# Side-chain replacements in a minibinder against a putative bacterial acetyltransferase

The target was a putative acetyltransferase from bacteria, possibly a single domain of the full protein.

Target sequence: MNNVRGRENFYKFKKWIILLSRFYSIFPLYFRKKLFEFHRMTKGLKGIVLRYALLKSIALQCGDNVSIYPSVYLLSPEKIIIGDNVSIHPMCYLDATGGIVIGNDVSIAHGASIMSTTHRYENINIPIKDQGIVLSKTIIKNNVWIGAKTTILSGILIESGSIIAANAVVTKGVLRNTIVAGIPAKKIKGR

Its site was a largely hydrophobic stretch, with Phe27 and Pro28 in a loop flanked by helical residues including Phe23, Ser25, Ile26, Tyr30, Phe31, Arg32, Lys34, Leu35 and Phe38. The binder had 63 residues and three helices.

Starting binder: SSDEDAILVSALVEFTRAAVGLKKGASEKKTFKKVVKINMKAGHMSKKEAKREAKAFIKKALQ

Backbone model:
């Protein structure tokens, strides 16, 4: 879907896909989200088209040619802003409760986790689970490659042109055109 | 699929029928009441939420 041939196919059928998304938009949000869940595992191009049309009807903003592969879990997808030419590969987990922004030309490899919430923990007199949730928007700028099985913590800004190596845990912002790796993720080199 | 899948499909069919009916001149008042009921039962919405969503549904279905 996000190679030259897949991109051409999207634009060939764009009008029909947008009409489908507008049809879904008539339904209340709860039902659109349930229908997305129903199609989480729908195979092939059919699944890509249906999940895109549903996501476009749900998200705050959704650009062109966004591919959501099977087994992708989106929490609070109505708080997602996503640009053009984005692929989200199988088994990714995106919790947008605190907001998630994804720019253009982003590839998120399989099994990546993108968070926008965390627990408070500072009061030692209260169990951590009872201290509440902090919402913090996570932002992935344009032309970013997020490696397989990575974790992006809440409130992180990943600047344009950056690469997050597989299995990295990103705990701090990532500067533009930077490759980071490891746990915690640290700069390996510039591009 | 589960009983939840059947309920989802039934609700989507009823919403589609309601939207088509509105374009053919069906009563907005009667449609509103029906959609509120579906929103509360199938959508697990509070009455306030269900009414807000039904209002939006009718607006979108007509243009």
């Amino acid at each position: 879907m996000n190679n030259v041939r897949g991109r051409e196919n999207f634009y060939k059928f764009k009008k029909w896909i947008i009409l489908l998304s507008r049809f879904y938009s008539i339904f209340p949000l709860y039902f659109r989200k349930k229908l997305f869940e129903f199609h989480r595992m729908t195979k092939g191009l059919k699944g890509i088209v249906l999940r895109y049309a549903l996501l476009k009807s749900i998200a705050l903003q959704c650009g062109d040619n966004v591919s959501i592969y099977p087994s992708v879990y989106l929490l609070s997808p109505e708080k997602i802003i996503i640009g053009d030419n984005v692929s989200i590969h199988p088994m990714c987990y995106l919790d947008a409760t605190g907001g998630i922004v994804i720019g253009n030309d982003v590839s998120i490899a399989h099994g990546a986790s993108i968070m926008s919430t965390t627990h408070r923990y500072e009061n030692i007199n209260i169990p951590i689970k009872d201290q509440g949730i902090v919402l913090s928007k996570t932002i992935i700028k344009n032309n970013v490659w997020i490696g397989a099985k990575t974790t992006i913590l809440s409130g992180i800004l990943i600047e344009s042109g950056s690469i997050i190596a597989a299995n990295a845990v990103v705990t701090k912002g990532v500067l533009r055109n930077t490759i980071v790796a490891g746990i915690p993720a640290k700069k390996i080199k510039g591009r | 699929s589960s009983d939840e899948d059947a309920i989802l499909v039934s609700a989507l069919v009823e919403f589609t029928r309601a939207a088509v009916g509105l374009k053919k001149g069906a009563s907005e008042k009667k449609t509103f009441k029906k959609v509120v009921k579906i929103n509360m039962k199938a959508g697990h919405m509070s009455k306030k939420e269900a009414k807000r969503e039904a209002k939006a549904f009718i607006k979108k279905a007509l243009q």

Each mutant was made from the running best and compared with it. All structures and binding changes here were predicted by computation, not observed.

## Leu8 to Val

Leu8, in the binder's first helix, lay against target Lys34 and Leu35. The valine mutant ranked worse and was dropped. Val8 still touched Lys34 but not Leu35, suggesting that it was too short to cover this surface. A new salt bridge from binder Glu4 to Lys34 did not compensate.

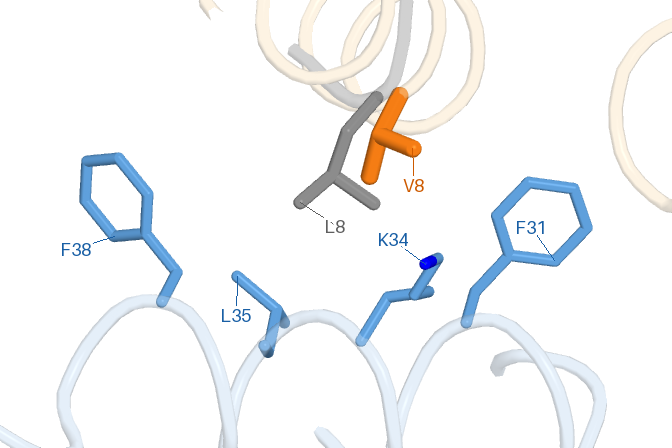
Leu8 to Val beside target Phe31, Lys34, Leu35 and Phe38, with the old side chain gray, the new one orange and target residues blue. In every panel, a dashed line is a polar contact in that particular model; the text goes by what most predictions agree on, which may be fewer bonds.

## Phe15 to Met

Further along that helix, Phe15 met target Phe27, Pro28 and Phe31. Methionine was predicted to be helpful, and this mutant became the running best. Met15 kept Phe27 and Phe31, while binder Met45 picked up Pro28 and binder Phe57 reached Phe27; binder Leu8 lost target Leu35. A flexible hydrophobic chain may have fitted between the target's rings more easily than another rigid ring.

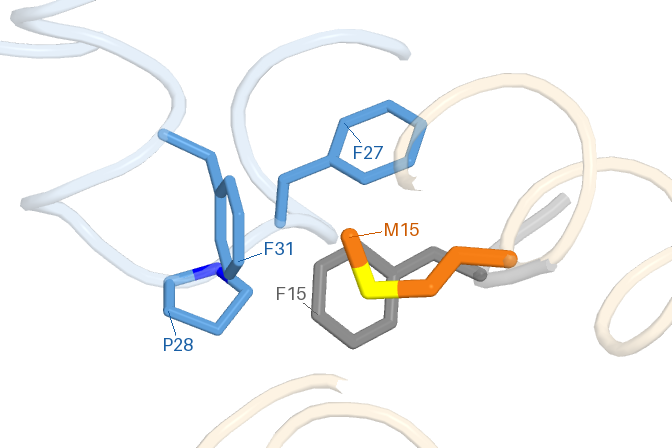
Phe15 to Met with target Phe27, Pro28 and Phe31.

## Ala11 to Lys, Ala19 to Ile, Met45 to Lys, Lys60 to Tyr

Ala11 and Ala19 grazed target Phe31 and Ile26, respectively, and Met45 rested on Pro28. Lys60 hydrogen-bonded to the backbone of target Ser25, touched Ile26 and sat near the similarly charged Arg32. The mutant ranked far worse. It could not be placed reliably on the target, so any cause is conjecture, but charges beside hydrophobic residues and removal of the hydrogen-bonding lysine are both plausible.

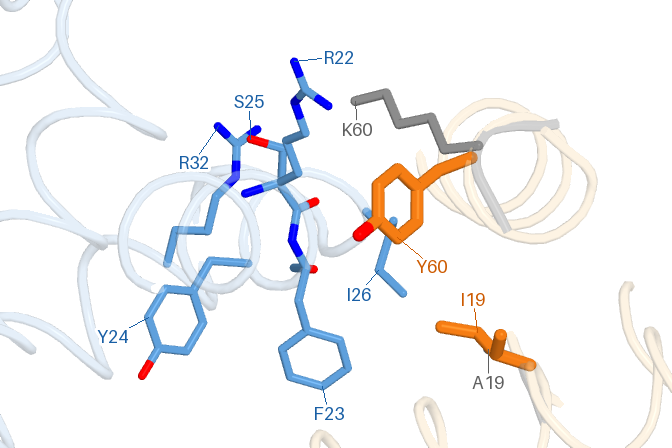
Lys60 to Tyr and Ala19 to Ile, overlaid on the earlier pose, near target Ser25, Ile26 and Arg32.

## Glu53 to Asp

Glu53, in the third helix, leaned on target Pro28. The calculation disfavored aspartate. Asp53 retained both the charge and the Pro28 contact, so the contacts do not explain the loss; aspartate's lower helix propensity might.

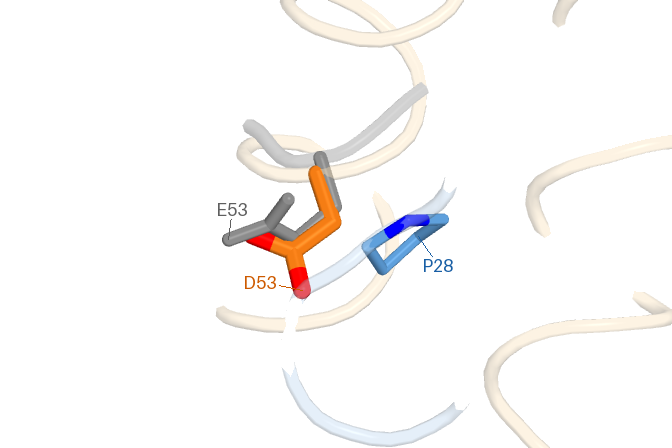
Glu53 to Asp beside target Pro28.

## Val9 to Phe

Val9, in the first helix, had no persistent contact with the target. Phenylalanine was predicted to be harmless but no improvement, and was not kept. The ring reached target Leu35 and Phe38, and binder Met15 gained Pro28, while binder Phe57 lost Phe27. These changes may have roughly cancelled.

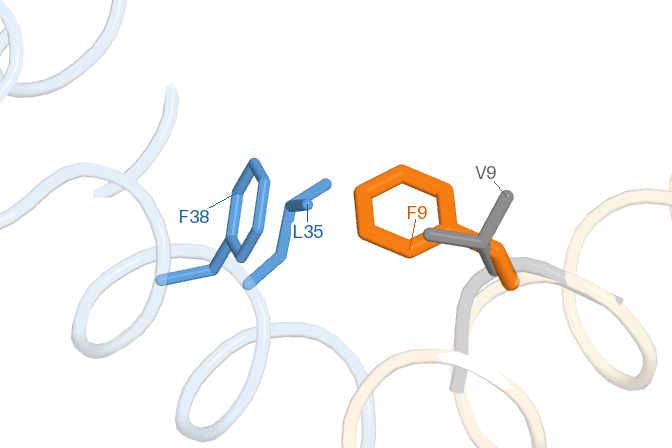
Val9 to Phe with target Leu35 and Phe38.

## Ala11 to Gly

Ala11 only brushed target Phe31. With glycine there, the design was a far poorer predicted binder. Gly11 made no stable contact, binder Asp5 lost target Phe38, and binder Phe57 lost Phe27, although Leu8 and Leu12 gained target Phe31 and Met15 gained Pro28. Glycine probably loosened the first helix, besides removing a small support for Phe31.

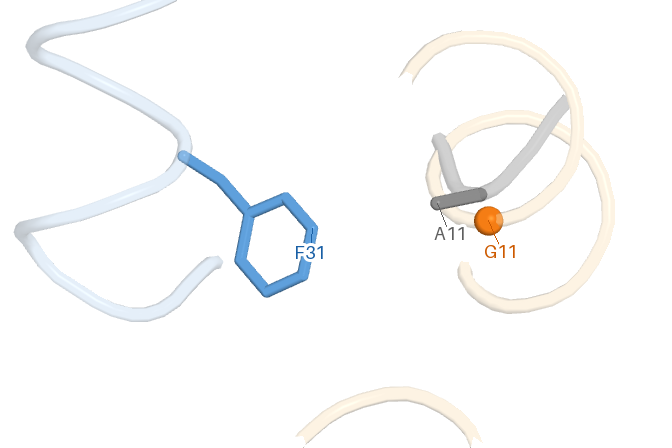
Ala11 to Gly next to target Phe31.

## Phe32 to His

The binder's Phe32, in the second helix, did not steadily engage the target. The mutant ranked about the same, leaving the running best in place. His32 also stayed off the interface, which probably explains the tolerance, though binder Val9 gained a contact with target Phe38.

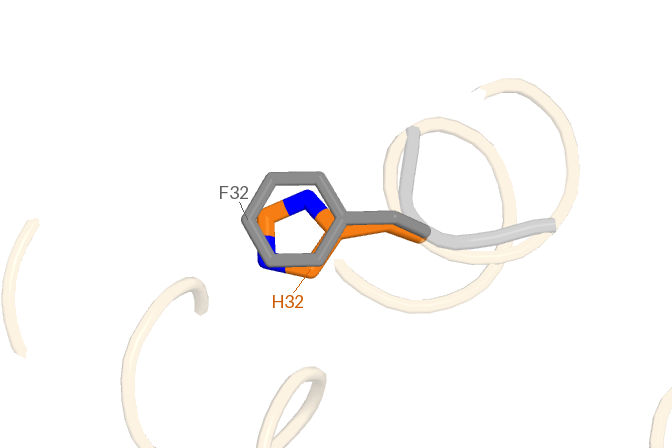
Phe32 to His, with no target residue near enough to draw.

## Ala11 to Lys, Leu12 to Gly, Met45 to Tyr, Glu53 to Leu

Ala11 bordered target Phe31, Leu12 nestled against Phe27 and Leu35, and Met45 and Glu53 shared target Pro28. Together the replacements were predicted to be very harmful. No dependable binding geometry emerged. Trading a central leucine for glycine could have cost both packing and helix stability, but its effect was not isolated.

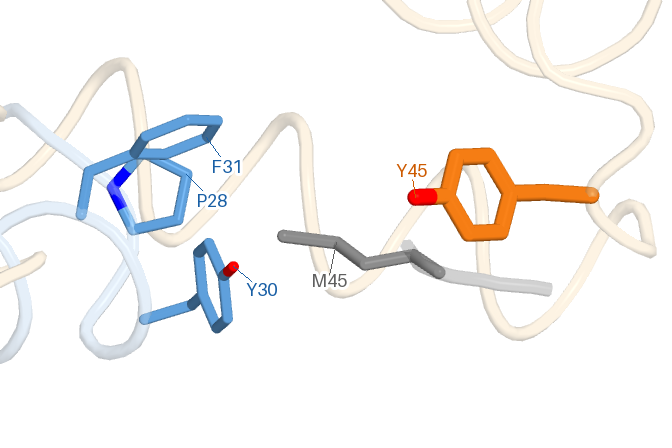
Met45 to Tyr, superposed on the earlier pose, with target Pro28, Tyr30 and Phe31.

## Ala42 to Asn, His44 to Arg, Phe57 to Ile, Ala61 to Thr

Ala42 in the second helix touched target Phe31, and His44 in the following loop touched Tyr30. Phe57 covered target Ile26 and Phe27, with Ala61 just reaching Ile26. This mutant was predicted to bind far more weakly. Its placement was uncertain; larger, more polar groups at the alanine positions may have suited their hydrophobic neighbors poorly.

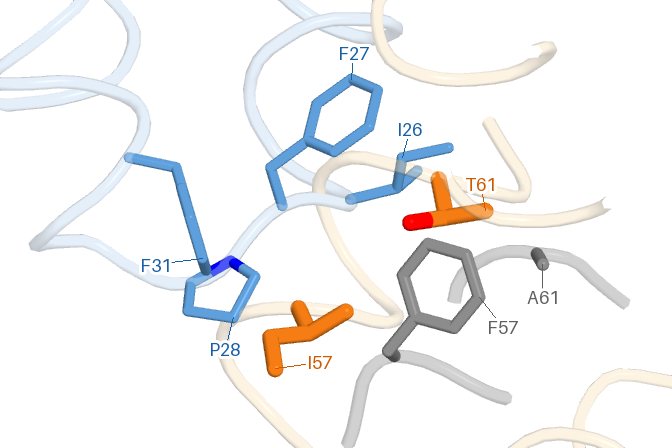
Phe57 to Ile and Ala61 to Thr, set on the earlier pose, near target Ile26 and Phe27.

## Met15 to Leu, Ile38 to Val, Ala42 to Ile, Glu53 to Met

Met15, Ala42 and, marginally, Ile38 surrounded target Phe31; Met15 also met Phe27, and Glu53 met Pro28. The calculation strongly disfavored the set and gave no trustworthy complex. Since every new side chain was hydrophobic, shape around Phe31 may have mattered more than greasiness, though no single replacement can be blamed.

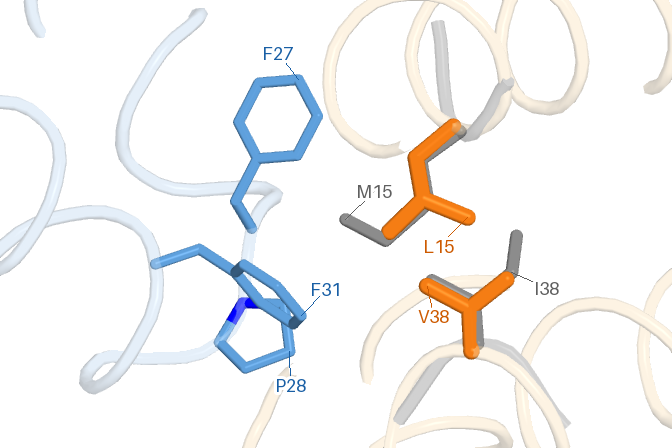
Met15 to Leu and Ile38 to Val, overlaid on the earlier pose, with target Phe27, Pro28 and Phe31.

## Ala11 to Thr, Leu12 to Met, Ala42 to Tyr, Phe57 to Asn

Both alanines adjoined target Phe31, while Leu12 spanned Phe27 and Leu35, and Phe57 spanned Ile26 and Phe27. The result was a much poorer predicted binder. New contacts could not be assigned with confidence. Crowding at Phe31 and a polar group facing Ile26 were possible causes.

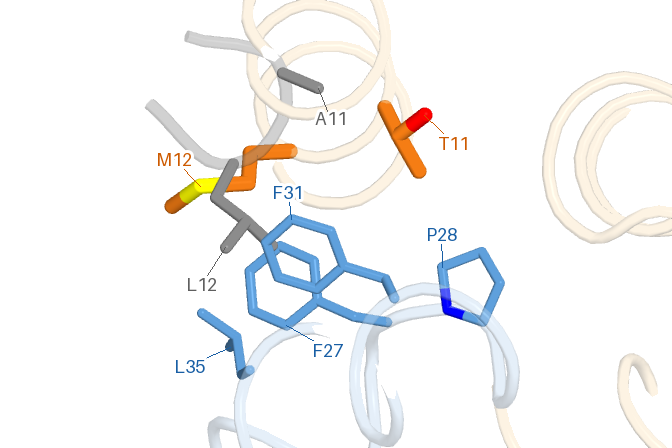
Leu12 to Met and Ala11 to Thr with target Phe27, Pro28, Phe31 and Leu35.

## Ala19 to Tyr, Glu53 to Gln, Phe57 to Asp, Lys60 to Arg

Phe57, Lys60 and, lightly, Ala19 touched target Ile26. Phe57 also met Phe27, Lys60 bonded to the Ser25 backbone, and Glu53 lay on Pro28. The mutant ranked far worse.

The binder shifted. Tyr19 and Arg60 hydrogen-bonded to the backbone of target Ile26, Gln53 touched Pro28 and Tyr30, and Asp57 touched Pro28. Binder Leu8 gained hydrophobic partners, but Leu12, Met15 and Thr16 lost target Leu35, Phe31 and Phe23, respectively. The new hydrogen bonds apparently could not repay the disturbed packing.

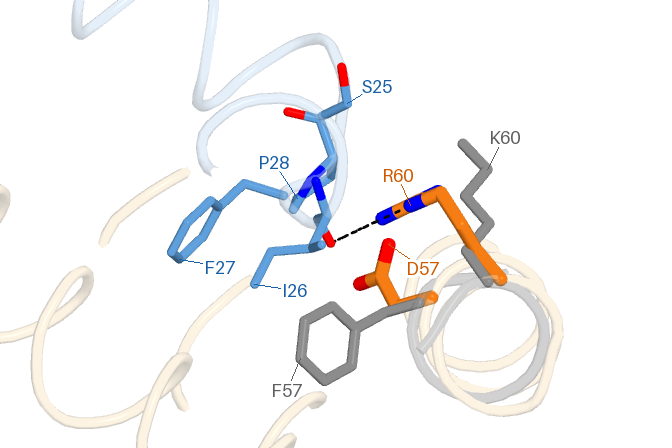
Lys60 to Arg and Phe57 to Asp, with the old binder superposed on the new pose, beside target Ser25, Ile26, Phe27 and Pro28.

## Leu12 to Phe, His44 to Gln, Glu53 to Gln, Phe57 to Met

Leu12 contacted target Phe27 and Leu35, His44 met Tyr30, Glu53 met Pro28, and Phe57 lay over Ile26 and Phe27. Predicted binding became much weaker. Phe12 reached target Phe23, Phe27, Phe31 and Leu35, but the binder moved: Gln44 disengaged, Met57 kept only Ile26, and Ala42 and Met45 lost target Phe31 and Pro28. Gln53 stayed on Pro28. The larger ring may have levered the second helix and loop away, although the other replacements could equally have contributed.

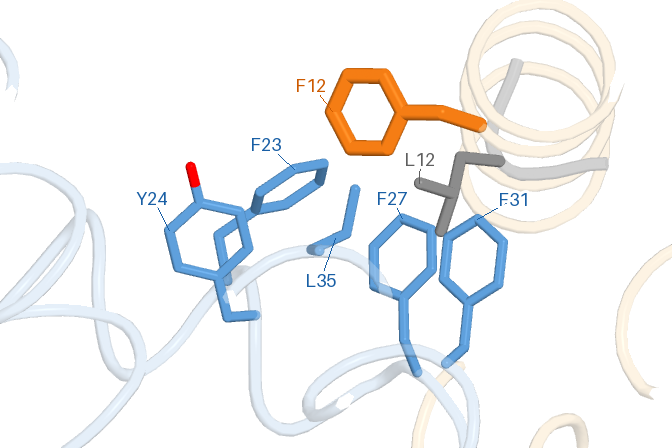
Leu12 to Phe among target Phe23, Tyr24, Phe27, Phe31 and Leu35.

## Lys23 to Leu

The binder's Lys23, in the first helix, had no regular partner on the target. The calculation was indifferent to leucine, which was not carried forward. Leu23 found no partner either, so its hydrophobic surface presumably went unused.

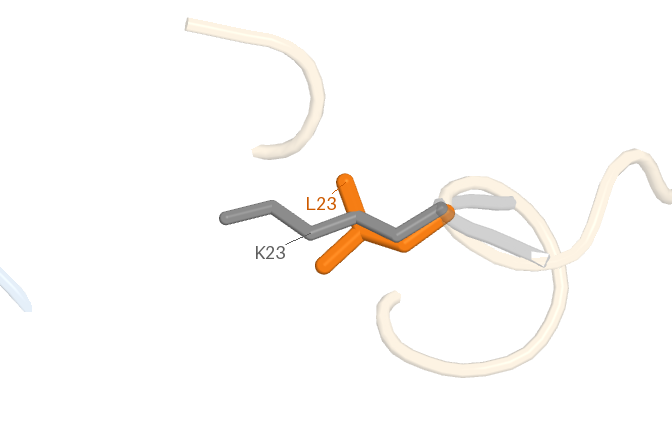
Lys23 to Leu, with no target residue within drawing distance.

## Ala6 to Lys, Val9 to Phe, Val13 to Ala, Ala18 to Leu

None of these first-helix residues consistently touched the target. The mutant was predicted to bind more tightly and became the running best. Of the new side chains only Phe9 engaged the target, at Leu35 and Phe38. Binder Leu8 regained Leu35 and Met15 gained Pro28, while Phe57 lost target Phe27. Because Val9 to Phe alone had been neutral, the gain probably needed at least one of its companions, perhaps through helix stability or packing within the binder.

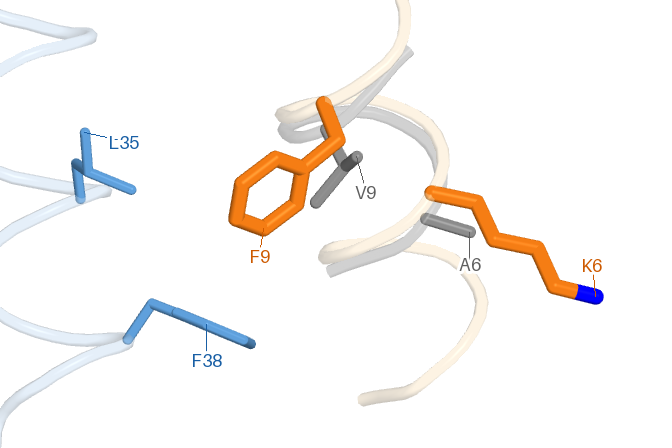
Val9 to Phe and Ala6 to Lys with target Leu35 and Phe38.

## Asp5 to Leu, Leu8 to Tyr, Met15 to Asn, Met45 to Asn

Asp5 rested on target Phe38, and Leu8 on Phe31, Lys34 and Leu35. Met15 covered target Phe27, Pro28 and Phe31, and Met45 also met Pro28. The combination was heavily disfavored by the calculation, with no reliable docking arrangement. Short, polar asparagines were probably poor substitutes for the methionines, and tyrosine may have been too bulky, but these effects could not be separated.

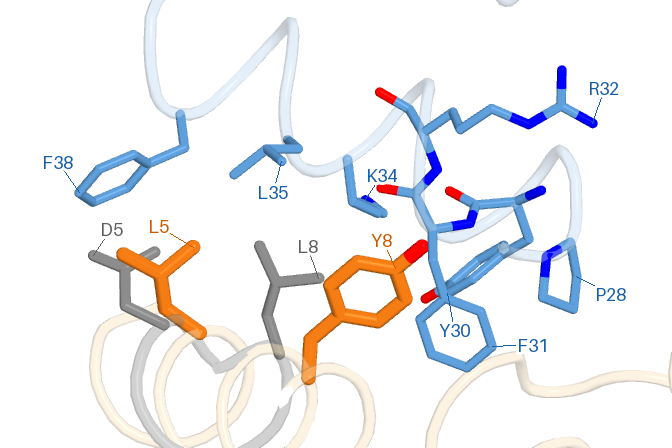
Leu8 to Tyr and Asp5 to Leu, placed on the earlier pose, near target Phe31, Lys34, Leu35 and Phe38.

## The overall best design

The best design carried Phe15 to Met together with Ala6 to Lys, Val9 to Phe, Val13 to Ala and Ala18 to Leu. It ranked far better than the start, and its interface was predicted with confidence.

Final binder: SSDEDKILFSALAEMTRLAVGLKKGASEKKTFKKVVKINMKAGHMSKKEAKREAKAFIKKALQ

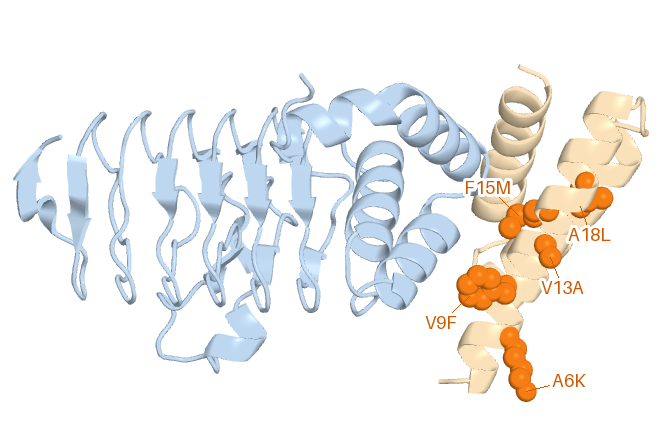
The final complex, with the target pale blue, the binder pale orange and side chains that differ from the start as orange spheres.

## What the predictions favored

The predictions favored a hydrophobic face on the binder's first helix, with Leu8, Leu12 and Met15 covering target Phe27, Pro28, Phe31 and Leu35. Single replacements gave the firmest preferences: leucine's reach over valine at position 8, flexible methionine over phenylalanine at 15, alanine strongly over glycine at 11 and, in the third helix, glutamate over aspartate at 53. Phe9 extended the face over target Leu35 and Phe38, but brought no gain alone.

Around that core, the favored design kept binder Asp5 on target Phe38, Thr16 on Phe23, a small Ala42 on Phe31, His44 on Tyr30, hydrophobic Met45 and Phe57 on Pro28 and Ile26, and Lys60 bonded to the Ser25 backbone. These were changed only in groups or not at all, so their requirements are less certain.

The predictions argued against glycine in the contacting helix and, more tentatively, against bulk at binder positions 11 and 42 or polar groups in place of the hydrophobic contacts. Mutants that gained hydrogen bonds or aromatic contacts while displacing the established packing were strongly disfavored.